The target is an ester cyclase from a Chloroflexota bacterium.

Target sequence: MPSLARARGREGESEMSAEENKALIRRVTEEVFSQGKTEAIDRYYAPNWVLHDAPPNAGESRDALKQVLNVIRGGFPDVRARIDLIVAEGDLVAYHTISEGTHTKEYFGVAPTGKRVTLRQLNIDRIRDGKIVESWSESFGQGFHYQLTGKAPPVPAAAR

Starting binder: SESEEIDREVDALMADLEAVARQFGEGGGFLEALYLRLSDIDELSLEDQRAILRELRRTRDEVRAAPASEQLGIMNDFGSRMNRMIEEAEARQ

The predicted pose of the binder on its target:
């Protein structure tokens, strides 16, 4: 009997299911964004990972992400992220995250205040070959420094 | 005047640092607050104005020489030094 030809449903690459893609995003959220295992970024993100709509970075995008997360955790060592909405279709996962932390260490010159900070983000990740290859992300509300100092960001008049 | 020249160079150095913060989406709020605080730099002694300018130059040069992976951390650490320097200068006035 002739061997079954290996069916390649697409470009000869394996495809993860929507449920497997969501599980990957939950693992990343827990390990990287809650537990602070920023070294795991190299396992979960492709070397050529792109964060869309960010200004160009001279260095690797994964290194930029590690730095931001390490700096944030330097001021808010207990910062954790949770997913409260997640959907997937094909190789895309869309999800909303809520990150919270307590200001217990110096952060951009602000001495510890004990204040709680919150960051809400809407994210879309594309997953290929078990890795995140590109992302779209938007943050809502005030940045952490603004939350610590009591200044509100300007309200964009033209956007209203 | 020398204070006016210092103020203009401070503006340029702050713009350079703001461009870095924009790359990371973090630190911009700190730089905005610092910029507003430095809007009255000419009320400080000339010695203190020069010290602040030197620290900004040093930080801009350190950030530019550093790999992208270190730049935001350098700016985070700079915040503590700059806040102390300005507080001490204001106390002298």
């Amino acid at each position: 009997m002739p061997s079954l030809a290996r069916a390649r449903g697409r470009e000869g690459e394996s495809e993860m299911s929507a449920e497997e893609n969501k599980a990957l995003i939950r693992r990343v959220t827990e390990e990287v964004f809650s537990q602070g295992k920023t070294e795991a970024i190299d396992r979960y993100y492709a070397p050529n990972w792109v964060l869309h709509d960010a200004p160009p970075n001279a260095g690797e995008s994964r290194d930029a992400l590690k730095q931001v997360l390490n700096v944030i955790r330097g001021g808010f060592p207990d910062v954790r992220a949770r997913i409260d909405l997640i959907v997937a279709e094909g190789d895309l996962v869309a999800y909303h995250t809520i990150s919270e932390g307590t200001h217990t260490k110096e952060y951009f010159g602000v001495a510890p205040t004990g204040k709680r900070v919150t960051l809400r983000q809407l994210n879309i990740d594309r997953i290929r070959d078990g890795k995140i290859v590109e992302s779209w992300s938007e943050s809502f509300g005030q940045g952490f420094h603004y939350q610590l100092t009591g200044k509100a960001p300007p309200v964009p008049a033209a956007a209203r | 005047s020398e204070s006016e020249e210092i103020d203009r160079e401070v503006d340029a150095l702050m713009a350079d640092l703001e461009a870095v913060a924009r790359q990371f989406g973090e630190g911009g709020g700190f730089l905005e607050a610092l910029y507003l605080r430095l809007s009255d730099i000419d009320e400080l002694s000339l010695e203190d104005q020069r010290a602040i300018l030197r620290e900004l130059r040093r930080t801009r040069d350190e950030v530019r020489a550093a790999p992208a992976s270190e730049q935001l951390g350098i700016m985070n650490d700079f915040g503590s030094r700059m806040n102390r320097m300005i507080e001490e200068a204001e106390a002298r006035q």

The structures and binding effects that follow may be plausible, but all were computed and none measured.

## Mutant 1: positions 23, 24 and 76

We began with Gln23Trp/Phe24Tyr/Asn76Met in the binder. Gln23 had hydrogen-bonded to the backbone of the target's Pro56, and Phe24 had rested against its Ala64, Gln67 and Val68. Asn76 had touched target Val71 and Phe108 and hydrogen-bonded to the Phe108 backbone.

Predicted affinity was far lower, and the model could not place the binder reliably. Losing the polar amides or crowding the interface may have hurt, but we could not separate these mutations.

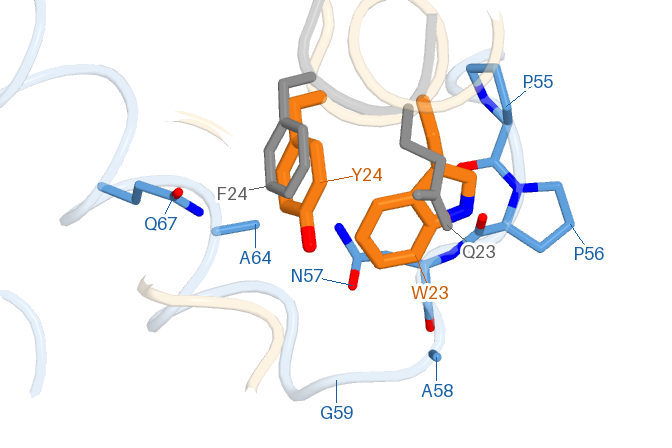
Gln23Trp/Phe24Tyr laid onto the earlier pose near target Pro56, Ala64 and Gln67, with old side chains gray, new ones orange and target residues blue. The close-ups each come from a single predicted structure, whose polar contacts are dashed; the discussion ignores those that don't recur across predictions.

## Mutant 2: positions 32, 76 and 83

Next came Glu32Met/Asn76Leu/Asn83Leu. The binder's Glu32 had hydrogen-bonded to target Tyr146, while Asn76 and Asn83 had bonded to the target backbone at Phe108 and Gly109.

This mutant ranked far below the starting design, with no dependable pose. Hydrophobic side chains cannot replace those hydrogen bonds, a likely cost, though no single mutation could be blamed.

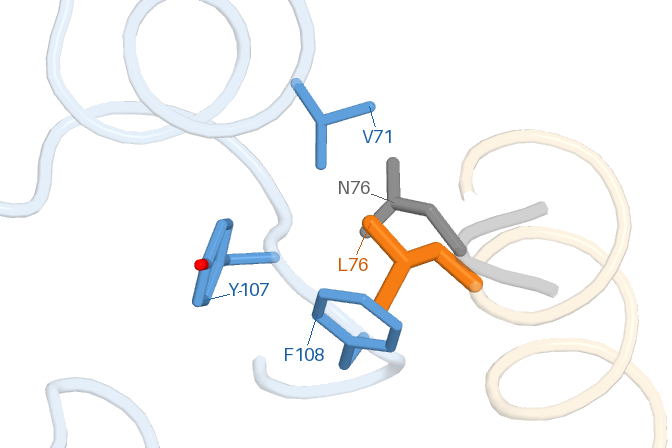
Asn76Leu laid onto the earlier pose, beside target Val71, Tyr107 and Phe108.

## Mutant 3: position 30

Phe30Pro changed a residue in the binder's second helix that had lain against target Phe108 and His145.

By the model, the mutant was much less likely to bind, and its placement was uncertain. Proline removes the aromatic ring and restricts the backbone, so lost packing or a distorted helix could have been responsible.

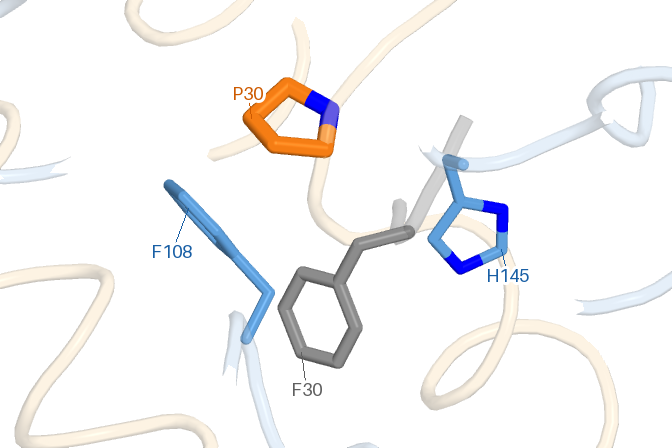
Phe30Pro with target Phe108 and His145.

## Mutant 4: position 40

Asp40Glu lengthened an acidic side chain in the same helix. The aspartate had made no consistent contact with the target.

The mutant came out ahead in the prediction and became the best design so far. Glu40 had no consistent partner either, but the binder shifted. Its Asp11 now hydrogen-bonded to the backbone of target Ala157, its Gly28 backbone bonded to Tyr107, and its Glu32 settled against His145. Some contacts went, including binder Glu26's bond to Tyr107. Glutamate favors helices more than aspartate does, which may have helped, but no direct contact explained the gain.

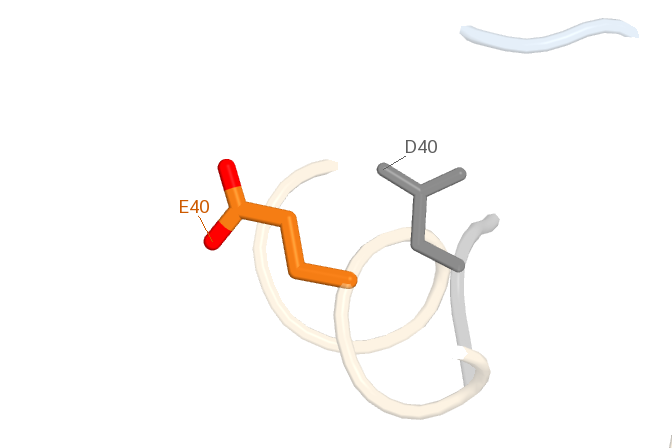
Asp40Glu, with the old binder laid onto the new pose and no target residue near enough to draw.

## Mutant 5: position 72

With Glu40 in place, we came to Leu72Phe in the binder's fourth helix. The leucine had sat against target Gln67 and Val68.

The mutant scored far below the best design so far. The ring reached target Val68, Val71 and Phe108, but the pose moved, and the new hydrogen bonds from binder Asp11 and Gly28 disappeared. Phenylalanine suited this hydrophobic patch chemically, so its shape or bulk was probably the difficulty.

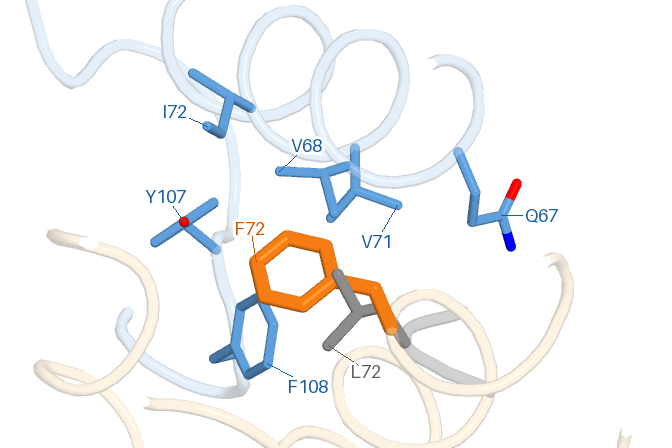
Leu72Phe among target Gln67, Val68, Val71 and Phe108.

## Mutant 6: position 68

Ala68Thr added a branched, hydroxyl-bearing side chain to a binder loop, where alanine had touched target Asn57.

Predicted affinity fell sharply. Thr68 leaned on target Ala64 instead and found no hydrogen bond. Binder Leu72 and Asn76 gained contact with Val71, while binder Met75 left Phe108. An unpaired hydroxyl might have been costly, but these changes did not clearly account for so large a drop.

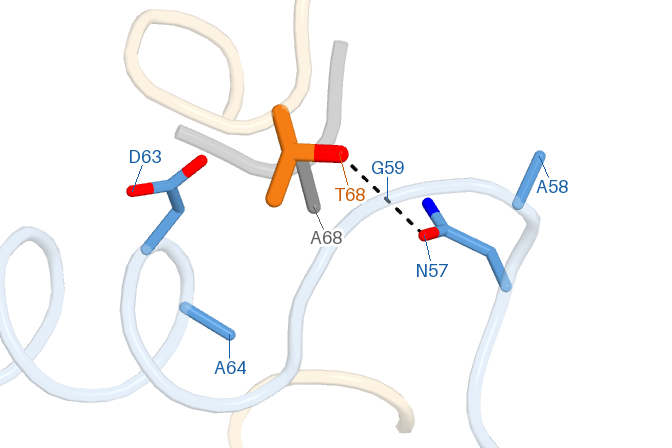
Ala68Thr near target Asn57, Asp63 and Ala64.

## Mutant 7: positions 29, 32 and 68

Gly29Asp/Glu32Asp/Ala68Thr paired that threonine with mutations in the second helix. Binder Gly29 had only grazed target Tyr107 and Phe144. Glu32 had hydrogen-bonded to the backbone of Phe144 and His145 and touched His145 and Pro153, while Ala68 had touched Asn57.

This combination ranked higher, and all three mutations were carried forward. Asp29 had no regular partner, and Asp32 kept the packing without the backbone bonds. Thr68 now hydrogen-bonded to target Glu60 and nestled against Glu60, Asp63 and Ala64, and binder Glu26 bonded to Ser139. Since threonine alone had fared badly, its effect apparently depended on the accompanying mutations, whose separate contributions remained unknown.

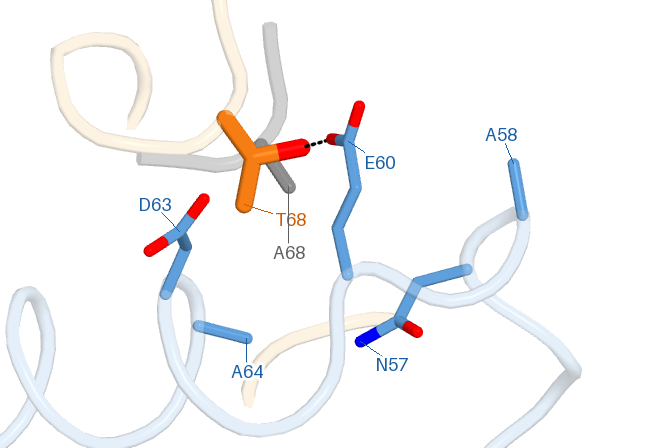
Ala68Thr with target Glu60, Asp63 and Ala64.

## Mutant 8: position 76

Asn76Asp swapped an amide for an acid. The binder's asparagine had touched target Val71 and Phe108 and hydrogen-bonded to the Phe108 backbone.

Predicted affinity was about the same, so Asn76 stayed. Aspartate kept both the packing and the bond at Phe108, though it lost Val71. Holding that backbone with a small polar group may have mattered more than charge.

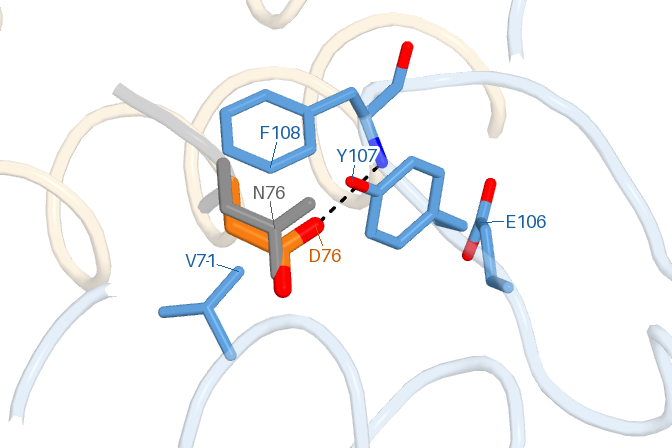
Asn76Asp beside target Val71 and Phe108.

## Mutant 9: position 32

Asp32Trp put a large aromatic ring where the binder's aspartate had met target His145 and Pro153.

It came out far behind in the prediction. Tryptophan touched the same residues, while binder Arg22 lost Pro55 and Thr68 lost Asp63. The extra bulk brought no new partners at this position, and either it or the missing charge may have unsettled the fit.

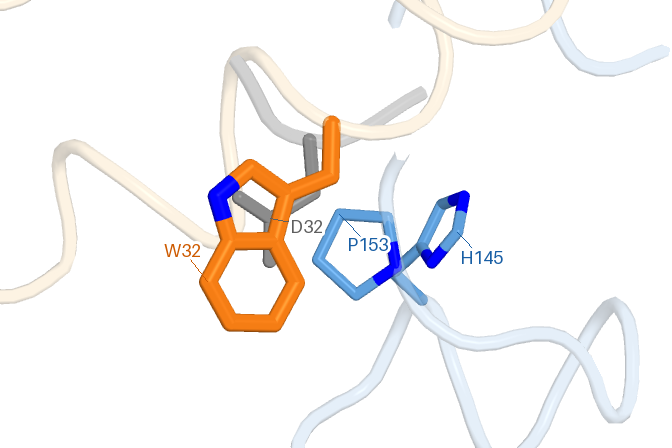
Asp32Trp against target His145 and Pro153.

## Mutant 10: positions 23, 24 and 80

Then came Gln23Val/Phe24Leu/Ser80Asn. Binder Gln23 had been resting on target Asn57, and Phe24 on Ala64, Gln67 and Val68. Ser80 had hydrogen-bonded to Glu106.

The model rated this mutant far less likely to bind. Val23 scarcely reached target Pro55, and Leu24 moved toward Leu51 and Leu65, keeping Ala64. Asn80 bonded to the backbone of Phe108 and Gly109. Binder Glu40 gained a salt bridge to Lys151, but Thr68 lost its packing on Glu60 and Asp63. Looser contact around that target helix may have outweighed the gains, though no mutation was isolated.

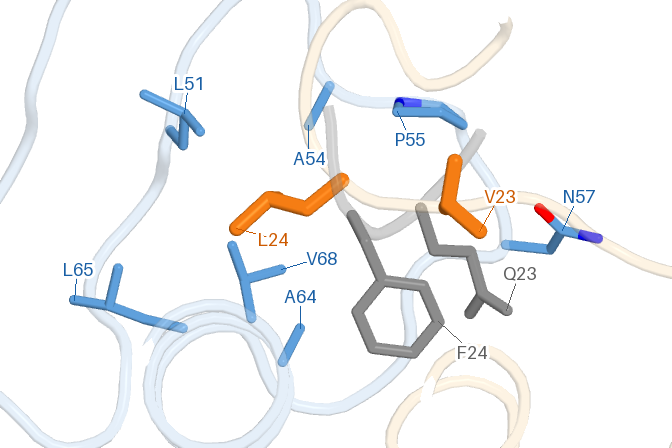
Gln23Val/Phe24Leu near target Leu51, Pro55, Asn57, Ala64 and Leu65.

## Mutant 11: position 32

Asp32Leu offered a medium-sized hydrophobic side chain in place of the aspartate that touched target His145 and Pro153.

Predicted affinity was much lower. Leucine kept only Pro153, and binder Thr68 again lost Asp63. Taken with tryptophan, this suggested that the site preferred an acidic or polar residue, and that bulk alone was not the explanation.

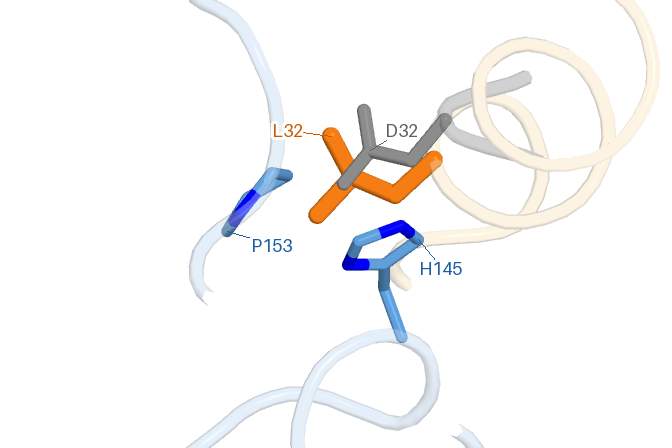
Asp32Leu near target His145 and Pro153.

## Mutant 12: position 72

Leu72Arg introduced a positive charge where the binder's leucine now lay among target Gln67, Val68, Val71 and Phe108.

The mutant ranked far lower, and no trustworthy pose emerged. Burying a long, charged side chain in this largely hydrophobic patch would be expensive. Phenylalanine had also fared poorly, so the site seemed to select for leucine's shape as well as its chemistry.

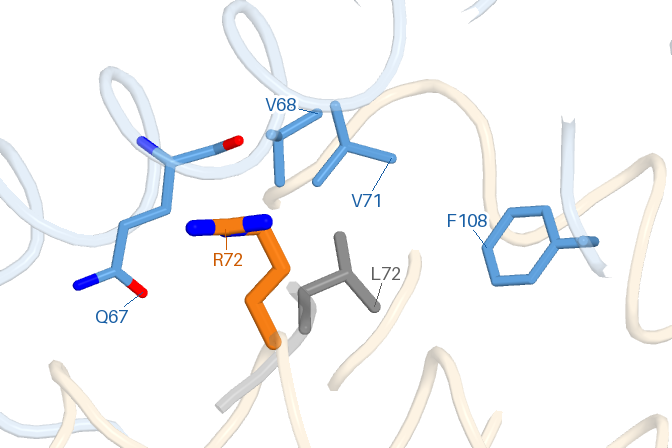
Leu72Arg with target Gln67, Val68, Val71 and Phe108.

## Mutant 13: position 34

Leu34Gln made a binder residue polar where it had leaned on target Phe108.

The mutant scored level with the best design so far, and Leu34 was retained. Glutamine preserved the packing and added a hydrogen bond to the Phe108 backbone. Binder Arg22 and Asp32 engaged target Arg160, while Asp11 left Ala157 and Tyr35 left Pro154. The gains and losses may simply have cancelled.

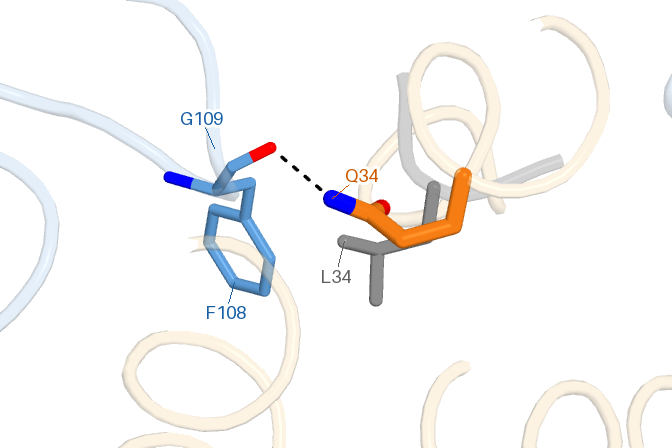
Leu34Gln beside target Phe108 and Gly109.

## Mutant 14: position 36

Leu36Val shortened a side chain in the binder's second helix that had touched target His145, Lys151 and Pro154.

Predicted affinity was higher, making this the best design so far. Valine kept His145 and Lys151 and exchanged Pro154 for Pro153. Salt bridges formed from binder Asp32 to target Arg160 and from Glu40 to Lys151, and Tyr35 moved from Pro154 to Arg160. The smaller side chain perhaps let the target's C-terminal stretch settle better against the helix. Each bridge had appeared earlier without a gain, so neither seemed sufficient alone.

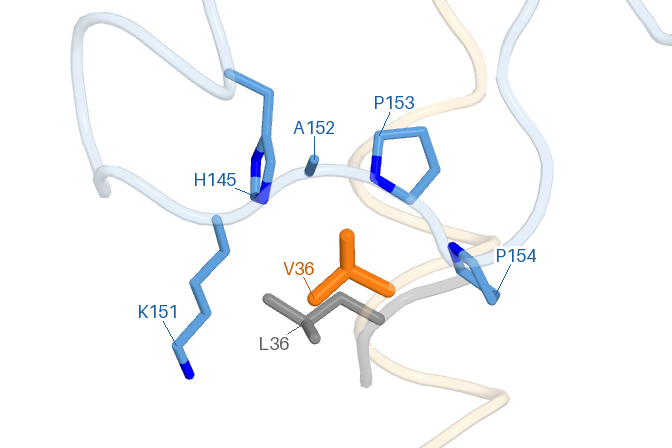
Leu36Val among target His145, Lys151, Pro153 and Pro154.

## Mutant 15: position 40

Glu40Arg reversed the charge of the binder residue now paired with target Lys151.

The mutant came out behind in the prediction. Arginine found no lasting partner, and the binder shifted, its Phe30 leaving Val68 and its Asp32 leaving Pro153. The lost salt bridge, and possibly repulsion from the lysine, offered a likely explanation.

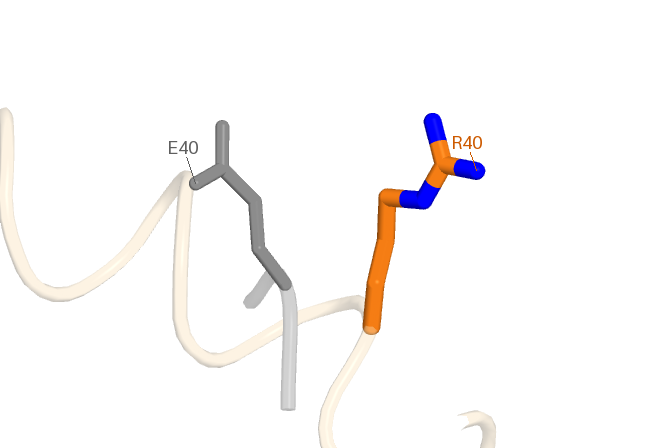
Glu40Arg, with the old binder laid onto the new pose and no target residue within drawing range.

## Mutant 16: position 79

Gly79Ala added a methyl group to the binder's fourth helix, where glycine had just brushed target Phe108 and Gly109.

The ranking was essentially unchanged, and Gly79 stayed. Alanine made contact with Phe108, but the pose shifted. Binder Asp29 gained His145 and Pro153, while Asp32 lost its bridge to Arg160 and Phe30 lost Val68. There seemed to be room for the methyl group, with no net benefit.

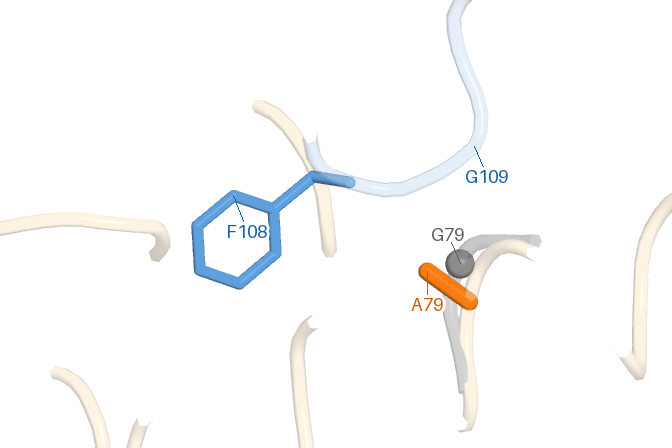
Gly79Ala next to target Phe108 and Gly109.

## What the predictions favored

The best design overall was mutant 14, carrying Gly29Asp/Glu32Asp/Leu36Val/Asp40Glu/Ala68Thr. Its predicted affinity was far higher than the starting binder's, and its interface was modelled with confidence.

Final binder: SESEEIDREVDALMADLEAVARQFGEGGDFLDALYVRLSEIDELSLEDQRAILRELRRTRDEVRAAPTSEQLGIMNDFGSRMNRMIEEAEARQ

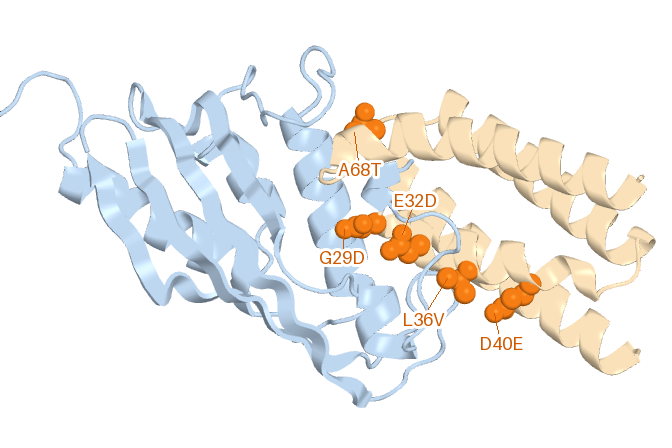
The final complex, with the target pale blue, the binder pale orange and side chains that differ from the start as orange spheres.

The predictions favored a hydrophobic center, with binder Phe24, Phe30 and Leu72 covering target Ala64, Val68, Val71, Ile72 and Phe108. The evidence was clearest for leucine at 72 and the Phe30 site, since Phe24 changed only alongside other residues. Binder position 34 accepted leucine or glutamine, and 79 glycine or alanine.

Around that center, the favored design used small polar residues: asparagine at 76 for the target's Phe108 backbone, with aspartate doing about as well, and Ser80 for Glu106. Thr68 paired with target Glu60, but was favored only in company with Asp29 and Asp32. Facing the target's C-terminal stretch, the model preferred compact Val36 between acids, with Asp32 meeting Arg160 and Glu40 meeting Lys151.

The predictions argued against proline at binder position 30, hydrophobic replacements at 32, a positive charge at 40, and an aromatic or charged residue at 72. More tentatively, they also argued against trading the binder's hydrogen-bonding side chains for hydrophobic ones.